The site on this phosphate ABC transporter substrate-binding protein poses a problem of mixed chemistry. It is a helical surface on which small alanines and a phenylalanine lie among charged and polar side chains, so a binder has to cover nonpolar groups without leaving their polar neighbours stranded. All structures and binding outcomes described here came from computational prediction, and none was measured.

Target sequence: MNYIKAIAGLIAILAVTPSYALAEGYVVAHSSVRLGASDIKEVFVGNMQFAGSIKLVPVDNGAVQGDFLSKMLKMDPDRYANTWAKKSFREGLTPPPIKSGDAEVLDFVKRTPGAIGYVSRQAAGANVIVQY

Starting binder sequence: DPDLERRMLKAVKIVVKFNSDEGFDEAMQLIKHPDAMKVLKKLLSEVKDEGEKKLLRHFIKFIQ

Computed backbone of the complex, before any changes:
């Protein structure tokens, strides 16, 4: 009787560990930014310029842009470039500036109200909106 | 490619005249060509319409 209950307890410990190892990126923002994960695409394609009264300042990370576009936006680089070429010409919107890597994105995001970026490694003290 | 200039000019004209998404997408494919910058600068020197000049400058800036 007692051994059957112990075996059931072992089964409950189960290899039910989700594969969180597949998450490779972090959307980070200045502390002034209040956004949900579902808003990130709208910001980066130029459909959302504000969150409340805060002007949003998206920045791209040249080191990991392809991964971000694929996972978060479901866009290839050519489609993303086309989107911004059209918006910049038709609407006068400025494409996100491209930073060279994680360190430059983190520095910009920490200093700039409304800034949103993405990085490949978790950074202590960063305001993470979503892991992807 | 002998067609690059003709196709680029056609695409630029239909974007300016009709605000054509298809024309814009065609131009964005054509700017991938290795000779695109040369063709864009040549067309910029030749066209007279200010809207066409503005769009050609936009493409030059975009691919720099």
């Amino acid at each position: 009787m007692n051994y059957i209950k112990a075996i059931a307890g072992l089964i409950a410990i189960l290899a039910v560990t989700p594969s969180y190892a597949l998450a490779e990126g972090y959307v980070v923002a200045h502390s002034s930014v209040r956004l949900g994960a579902s808003d990130i695409k709208e910001v980066f394609v130029g459909n959302m310029q504000f969150a409340g009264s805060i002007k949003l300042v998206p920045v791209d990370n040249g080191a990991v842009q392809g991964d971000f576009l694929s996972k978060m936006l479901k866009m290839d680089p050519d489609r993303y470039a086309n989107t911004w070429a059209k918006k910049s010409f038709r609407e006068g919107l400025t494409p996100p500036p491209i930073k060279s890597g994680d360190a430059e994105v983190l520095d910009f995001v920490k200093r700039t109200p409304g800034a949103i970026g993405y990085v490949s490694r978790q950074a202590a003290g960063a305001n993470v909106i979503v892991q992807y | 490619d002998p067609d690059l200039e003709r196709r680029m000019l056609k695409a630029v004209k239909i974007v300016v005249k009709f605000n054509s998404d298809e024309g814009f997408d065609e131009a964005m494919q054509l700017i991938k060509h290795p000779d695109a910058m040369k063709v864009l600068k040549k067309l910029l020197s030749e066209v007279k319409d200010e809207g066409e000049k503005k769009l050609l400058r936009h493409f030059i800036k975009f691919i720099q």

The starting design, a 64-residue minibinder, faced target residues D78, A81, N82, A85, K86, S88, F89 and R90, using its second and fourth helices and the loop leading into helix 2. It served as the first template, meaning the best design so far, to which each change was made and against which it was judged. All changes were in the binder.

The first design carried F24→Y in helix 2, where the phenylalanine had rested against the target's A85, K86 and F89. The change was predicted to be damaging. The tyrosine kept A85 and K86 and formed a hydrogen bond to the A85 backbone, but it lost F89. Binder H58 also lost its bond to that backbone and its contact with target S88, and binder F62 left target A81. Accommodating the hydroxyl probably disturbed more packing than the new bond repaid.

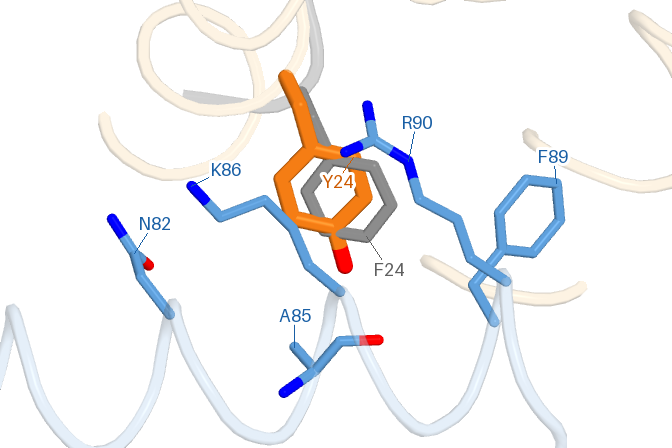
F24→Y beside target A85, K86 and F89, with the old side chain in gray, the new one in orange and target residues in blue. Here and below, any dashes link polar atoms that lie close in one sampled model; the description keeps to bonds found in a majority of the models.

One turn along the helix, M28→Q replaced a methionine that lay against target N82 and A85. This was expected to hurt badly, and no reliable binding arrangement emerged. Glutamine has nearly the reach of methionine, so the likely trouble was a polar amide where the alanine had been covered by a nonpolar chain.

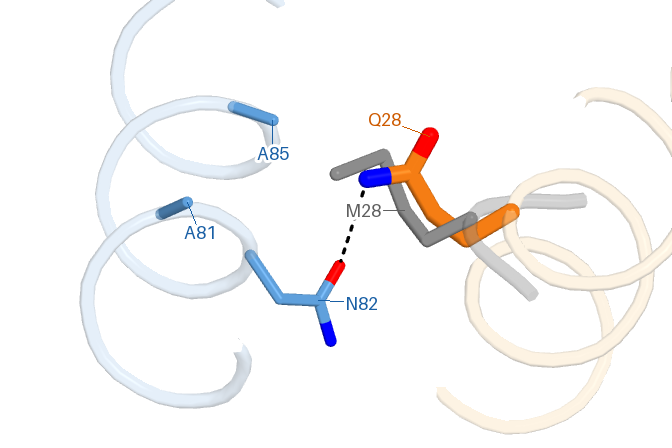
M28→Q with target A81, N82 and A85.

Near the start of helix 2, D21 formed a salt bridge with target R90. D21→Q was predicted to be severely damaging, and the binder could no longer be placed with confidence. The change both removed a charge and lengthened the side chain, and this design alone could not separate the two effects.

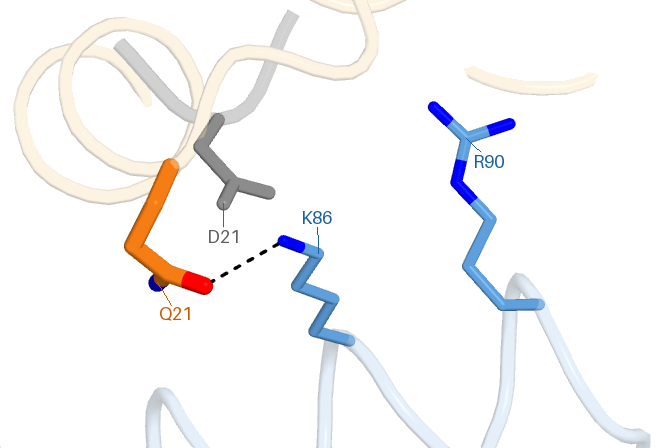
D21→Q with target K86 and R90.

D21→N altered the same partner of target R90, removing the charge while keeping the length. It was predicted to be tolerated, with no clear gain, so the template kept its aspartate. The asparagine made a hydrogen bond to R90 in place of the salt bridge. This suggested that a well-positioned polar group mattered more than a formal charge, and that glutamine had been too long.

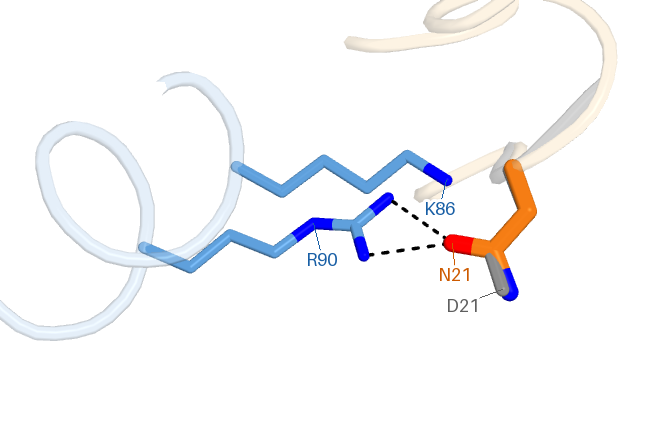
Asparagine in place of binder D21, near target K86 and R90.

The next design, D25→T, replaced the helix 2 aspartate that paired with target K86. The change was expected to hurt. Threonine hydrogen-bonded to target N82 instead, apparently a poor exchange for the salt bridge. Its branching close to the backbone, which helices generally disfavor, may have added to the cost.

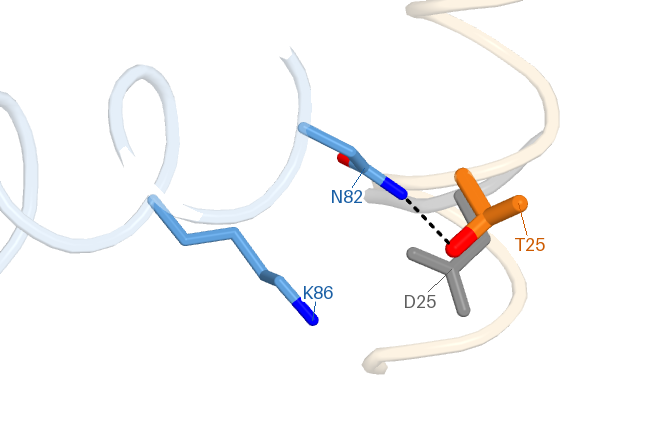
D25→T with target N82 and K86.

D21→S put a shorter side chain at the position that bridged to target R90. The prediction was that it would be highly damaging, and the modelled complex was too uncertain to interpret. Serine probably fell short of the arginine. Taken with glutamine and asparagine, it pointed to a position that needed the particular size and shape of aspartate.

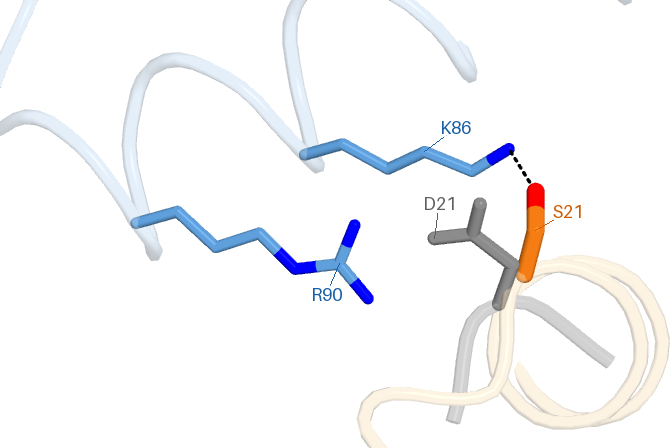
D21→S alongside target K86 and R90.

Farther along helix 2, K32→Q replaced the lysine that formed a salt bridge with target D78. It was expected to hurt a great deal. The glutamine only grazed D78, so the shorter, neutral side chain seemed unable to hold this end of the interface. Charge, reach or both could have been responsible.

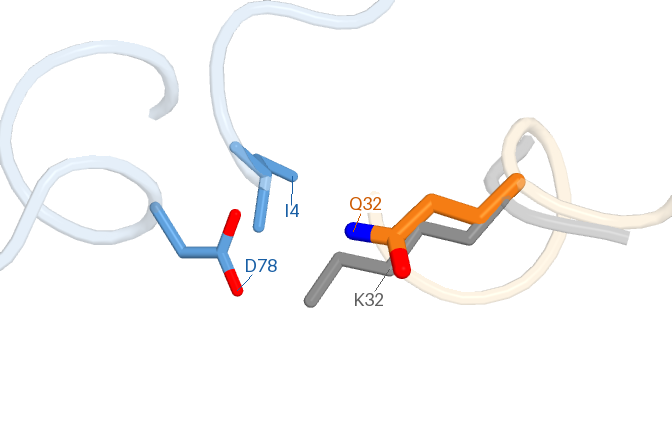
K32→Q with target D78 and I4.

In the loop before helix 2, N19 made a hydrogen bond to target R90. Changing it, N19→Y, was predicted to be very damaging and left no dependable model of the complex. Aromatic rings can stack against arginine, but here the bulk may have crowded the approach to R90 or distorted the loop.

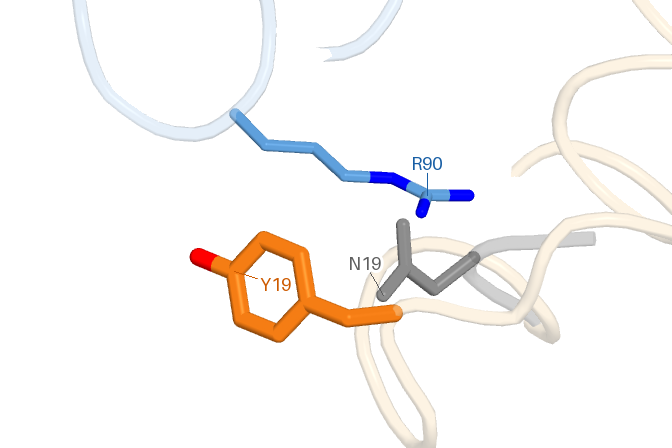
N19→Y next to target R90.

H58→T moved to helix 4, where the histidine had hydrogen-bonded to the backbone of target A85 and leaned on S88 and F89. This change was predicted to be tolerated, though without a gain that would alter the template. Threonine retained only the F89 contact. Elsewhere, binder D21 gained a salt bridge to target K86, binder D25 a hydrogen bond to target N82, and binder K54 one to the backbone of target F89. These may have offset the losses, and the histidine's hydrogen bond appeared dispensable.

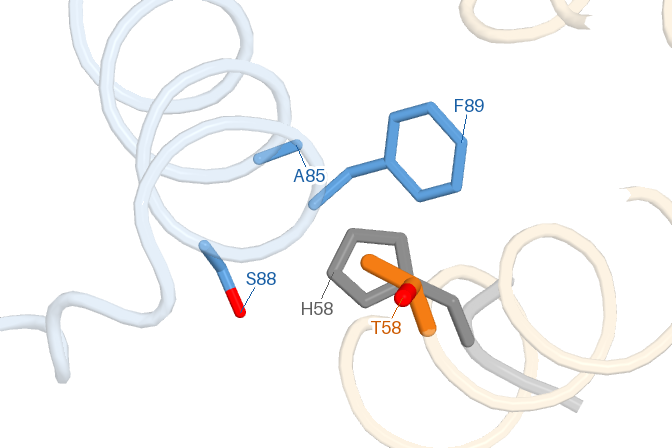
H58→T with target A85, S88 and F89.

S20→Y changed a loop serine that only brushed target R90. It was expected to hurt. The tyrosine made no more contact than the serine, although the backbone of binder N19 gained a hydrogen bond to R90, binder D21 paired with target K86, and binder F62 reached target W84. These contacts do not explain the result. Possibly the serine had helped shape the start of helix 2.

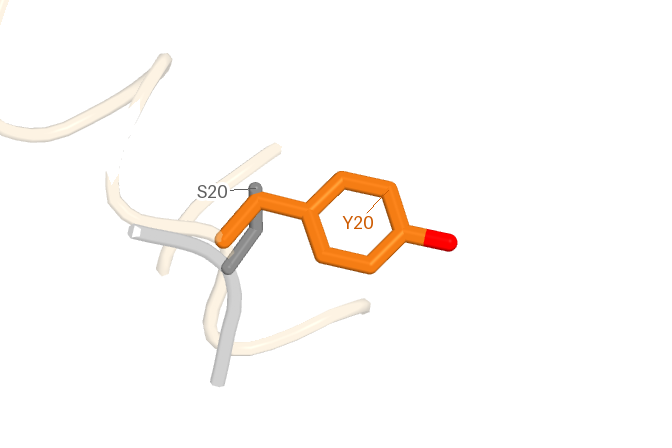
S20→Y, with no target residue near enough to be drawn.

With M28→V, the methionine lying on target N82 and A85 gave way to a short, branched, nonpolar residue. The design was predicted to be strongly damaging to the interaction. Valine still touched N82 but no longer met A85, and a new hydrogen bond from binder D25 to N82 did not make up for it. Since glutamine had also fared poorly, the position seemed to require both length and nonpolar character.

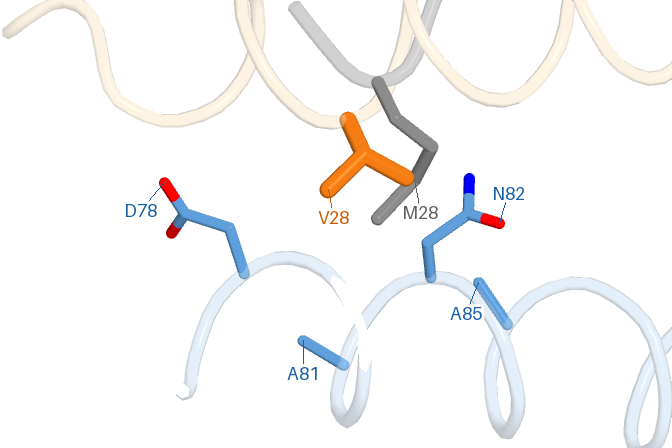
M28→V among target D78, A81, N82 and A85.

N19→F exchanged the loop asparagine, with its hydrogen bond to target R90, for a ring without a hydroxyl. This was expected to hurt severely, and the binder found no convincing position on the target. The resemblance to the tyrosine result implicated the large ring that the two share.

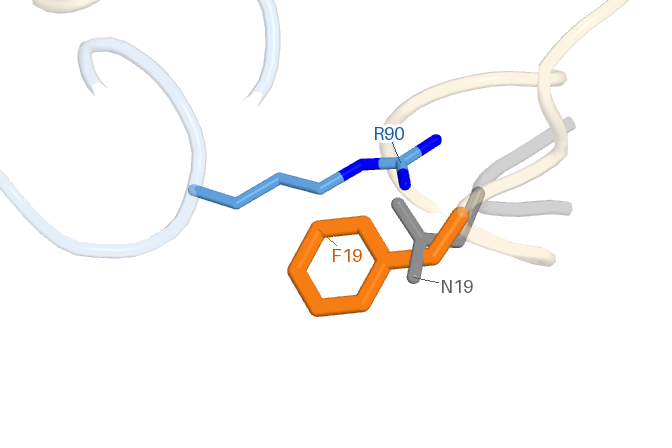
N19→F next to target R90.

F24→Q put a flexible polar side chain where phenylalanine had covered target A85, K86 and F89. Heavy damage was predicted, with no trustworthy bound arrangement. Glutamine presumably could not supply the broad nonpolar face of the ring. Tyrosine, which kept that face but added a polar tip, had cost less, consistent with a preference for a plain aromatic group.

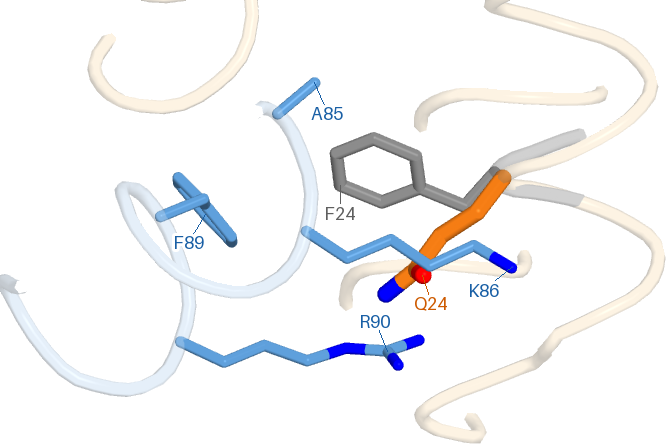
F24→Q laid onto the template's pose, with target A85, K86, F89 and R90.

H58→F replaced the helix 4 histidine that touched target S88 and F89 and bonded to the A85 backbone. The change was predicted to be advantageous, and this design became the template. Phenylalanine gave up the hydrogen bond but packed against A85, S88 and F89, while binder F62 lost its contact with target A81. A larger, less polar ring probably covered this patch better, and at a lower cost in shedding water. Threonine had shown that the position could do without a ring, but it had brought no gain.

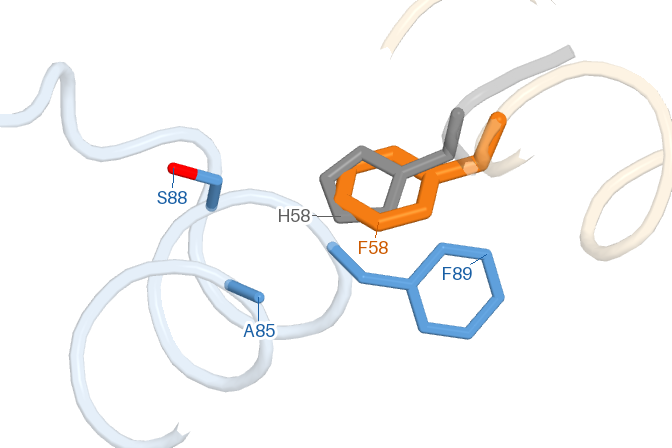
H58→F with target A85, S88 and F89.

On the template that now carried F58, N19→E placed an acid at the loop position that hydrogen-bonded to target R90. It was predicted to be tolerated, performing about as well as the template, and was not kept. The glutamate made only glancing contact with R90 and no salt bridge. Losing the asparagine's bond therefore seemed affordable, which supported bulk or rigidity as the problem with the aromatic residues.

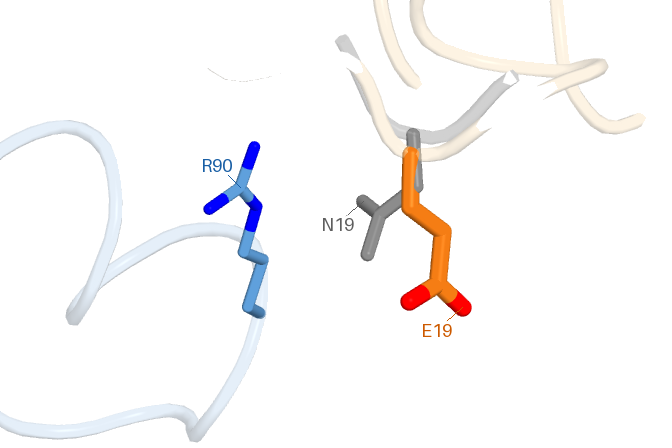
N19→E near target R90.

F62→Y added a hydroxyl to a ring near the end of helix 4, which in this template rested on target A85. It was expected to help, and the design took over as the template. The tyrosine packed against the same alanine and showed no new hydrogen bond to the target, so the contacts leave the gain unexplained. A hydroxyl may simply have suited a position at the rim of the interface, where water could reach it.

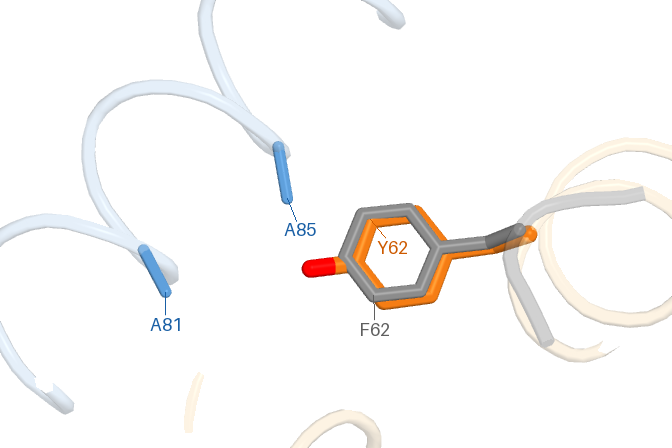
F62→Y with target A81 and A85.

With F58 and Y62 in place, I14→K changed a helix 1 isoleucine that had no consistent contact with the target. The change was predicted to be tolerated but offered no advantage, and the template stayed as it was. The lysine did not engage the target either, which probably explains why so large a chemical difference mattered so little.

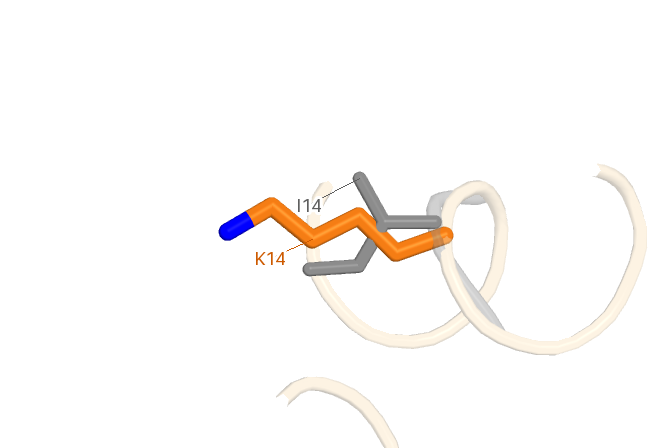
I14→K, with no target residue within drawing range.

E50→P replaced a helix 4 glutamate that also lacked a steady partner on the target. It was expected neither to help nor to hurt, and was not carried forward. The proline likewise stayed clear of the interface. Proline often breaks helices, but it fits near their beginnings, which may be why it was accommodated here.

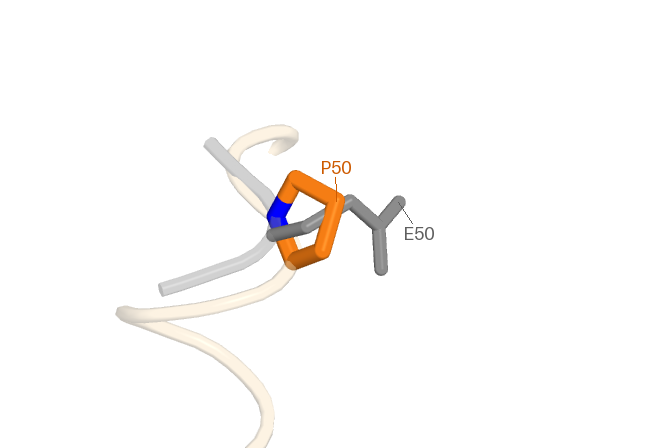
E50→P, too far from the target for any of its residues to appear.

K38→E reversed a charge in helix 3, at a lysine with no lasting target contact. This was predicted to be tolerated, leaving the design level with the template, which was retained. The glutamate found no partner on the target, suggesting that charge at this position had little bearing on the interface.

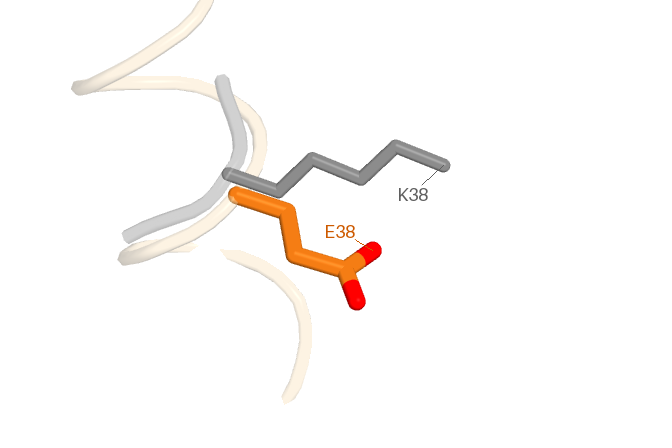
K38→E, with no target residue close enough to show.

The best design overall combined H58→F and F62→Y. It was predicted to be far better than the starting binder, with a confidently modelled interface that kept the original contacts of helix 2 and the loop.

Final binder sequence: DPDLERRMLKAVKIVVKFNSDEGFDEAMQLIKHPDAMKVLKKLLSEVKDEGEKKLLRFFIKYIQ

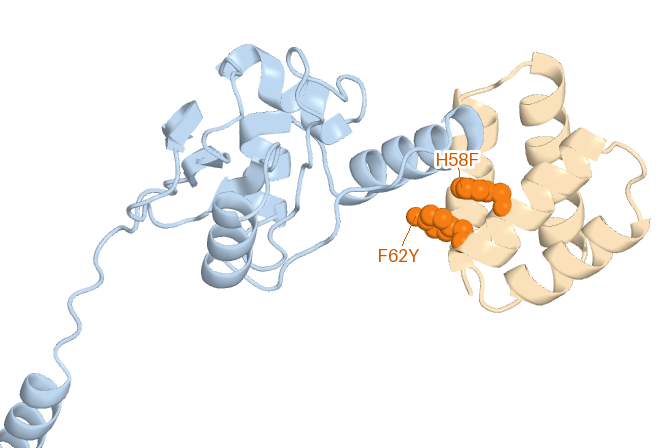
The whole final complex, with the target in pale blue, the binder in pale orange and the changed side chains F58 and Y62 as orange spheres.

For this target, the predictions favor a nonpolar cover over A85 and F89, bordered by well-placed polar partners. In the binder, that meant phenylalanine at 24, a long nonpolar methionine at 28, phenylalanine at 58 and tyrosine at 62. Binder K54 and L55 also rested on target F89, though neither was varied. Around this core, the predictions favor lysine at binder position 32 for target D78, aspartate at 25 for target K86, and aspartate or the similarly shaped asparagine at 21 for target R90, with asparagine or glutamate acceptable at 19.

They argue against polar groups at binder positions 24 and 28, a short side chain at 28, a longer or shorter one at 21, giving up the salt bridges at 25 and 32, and aromatic rings in the loop at 19 and 20. The changes tried away from the interface made little difference, and extra hydrogen bonds were no assurance of stronger predicted binding.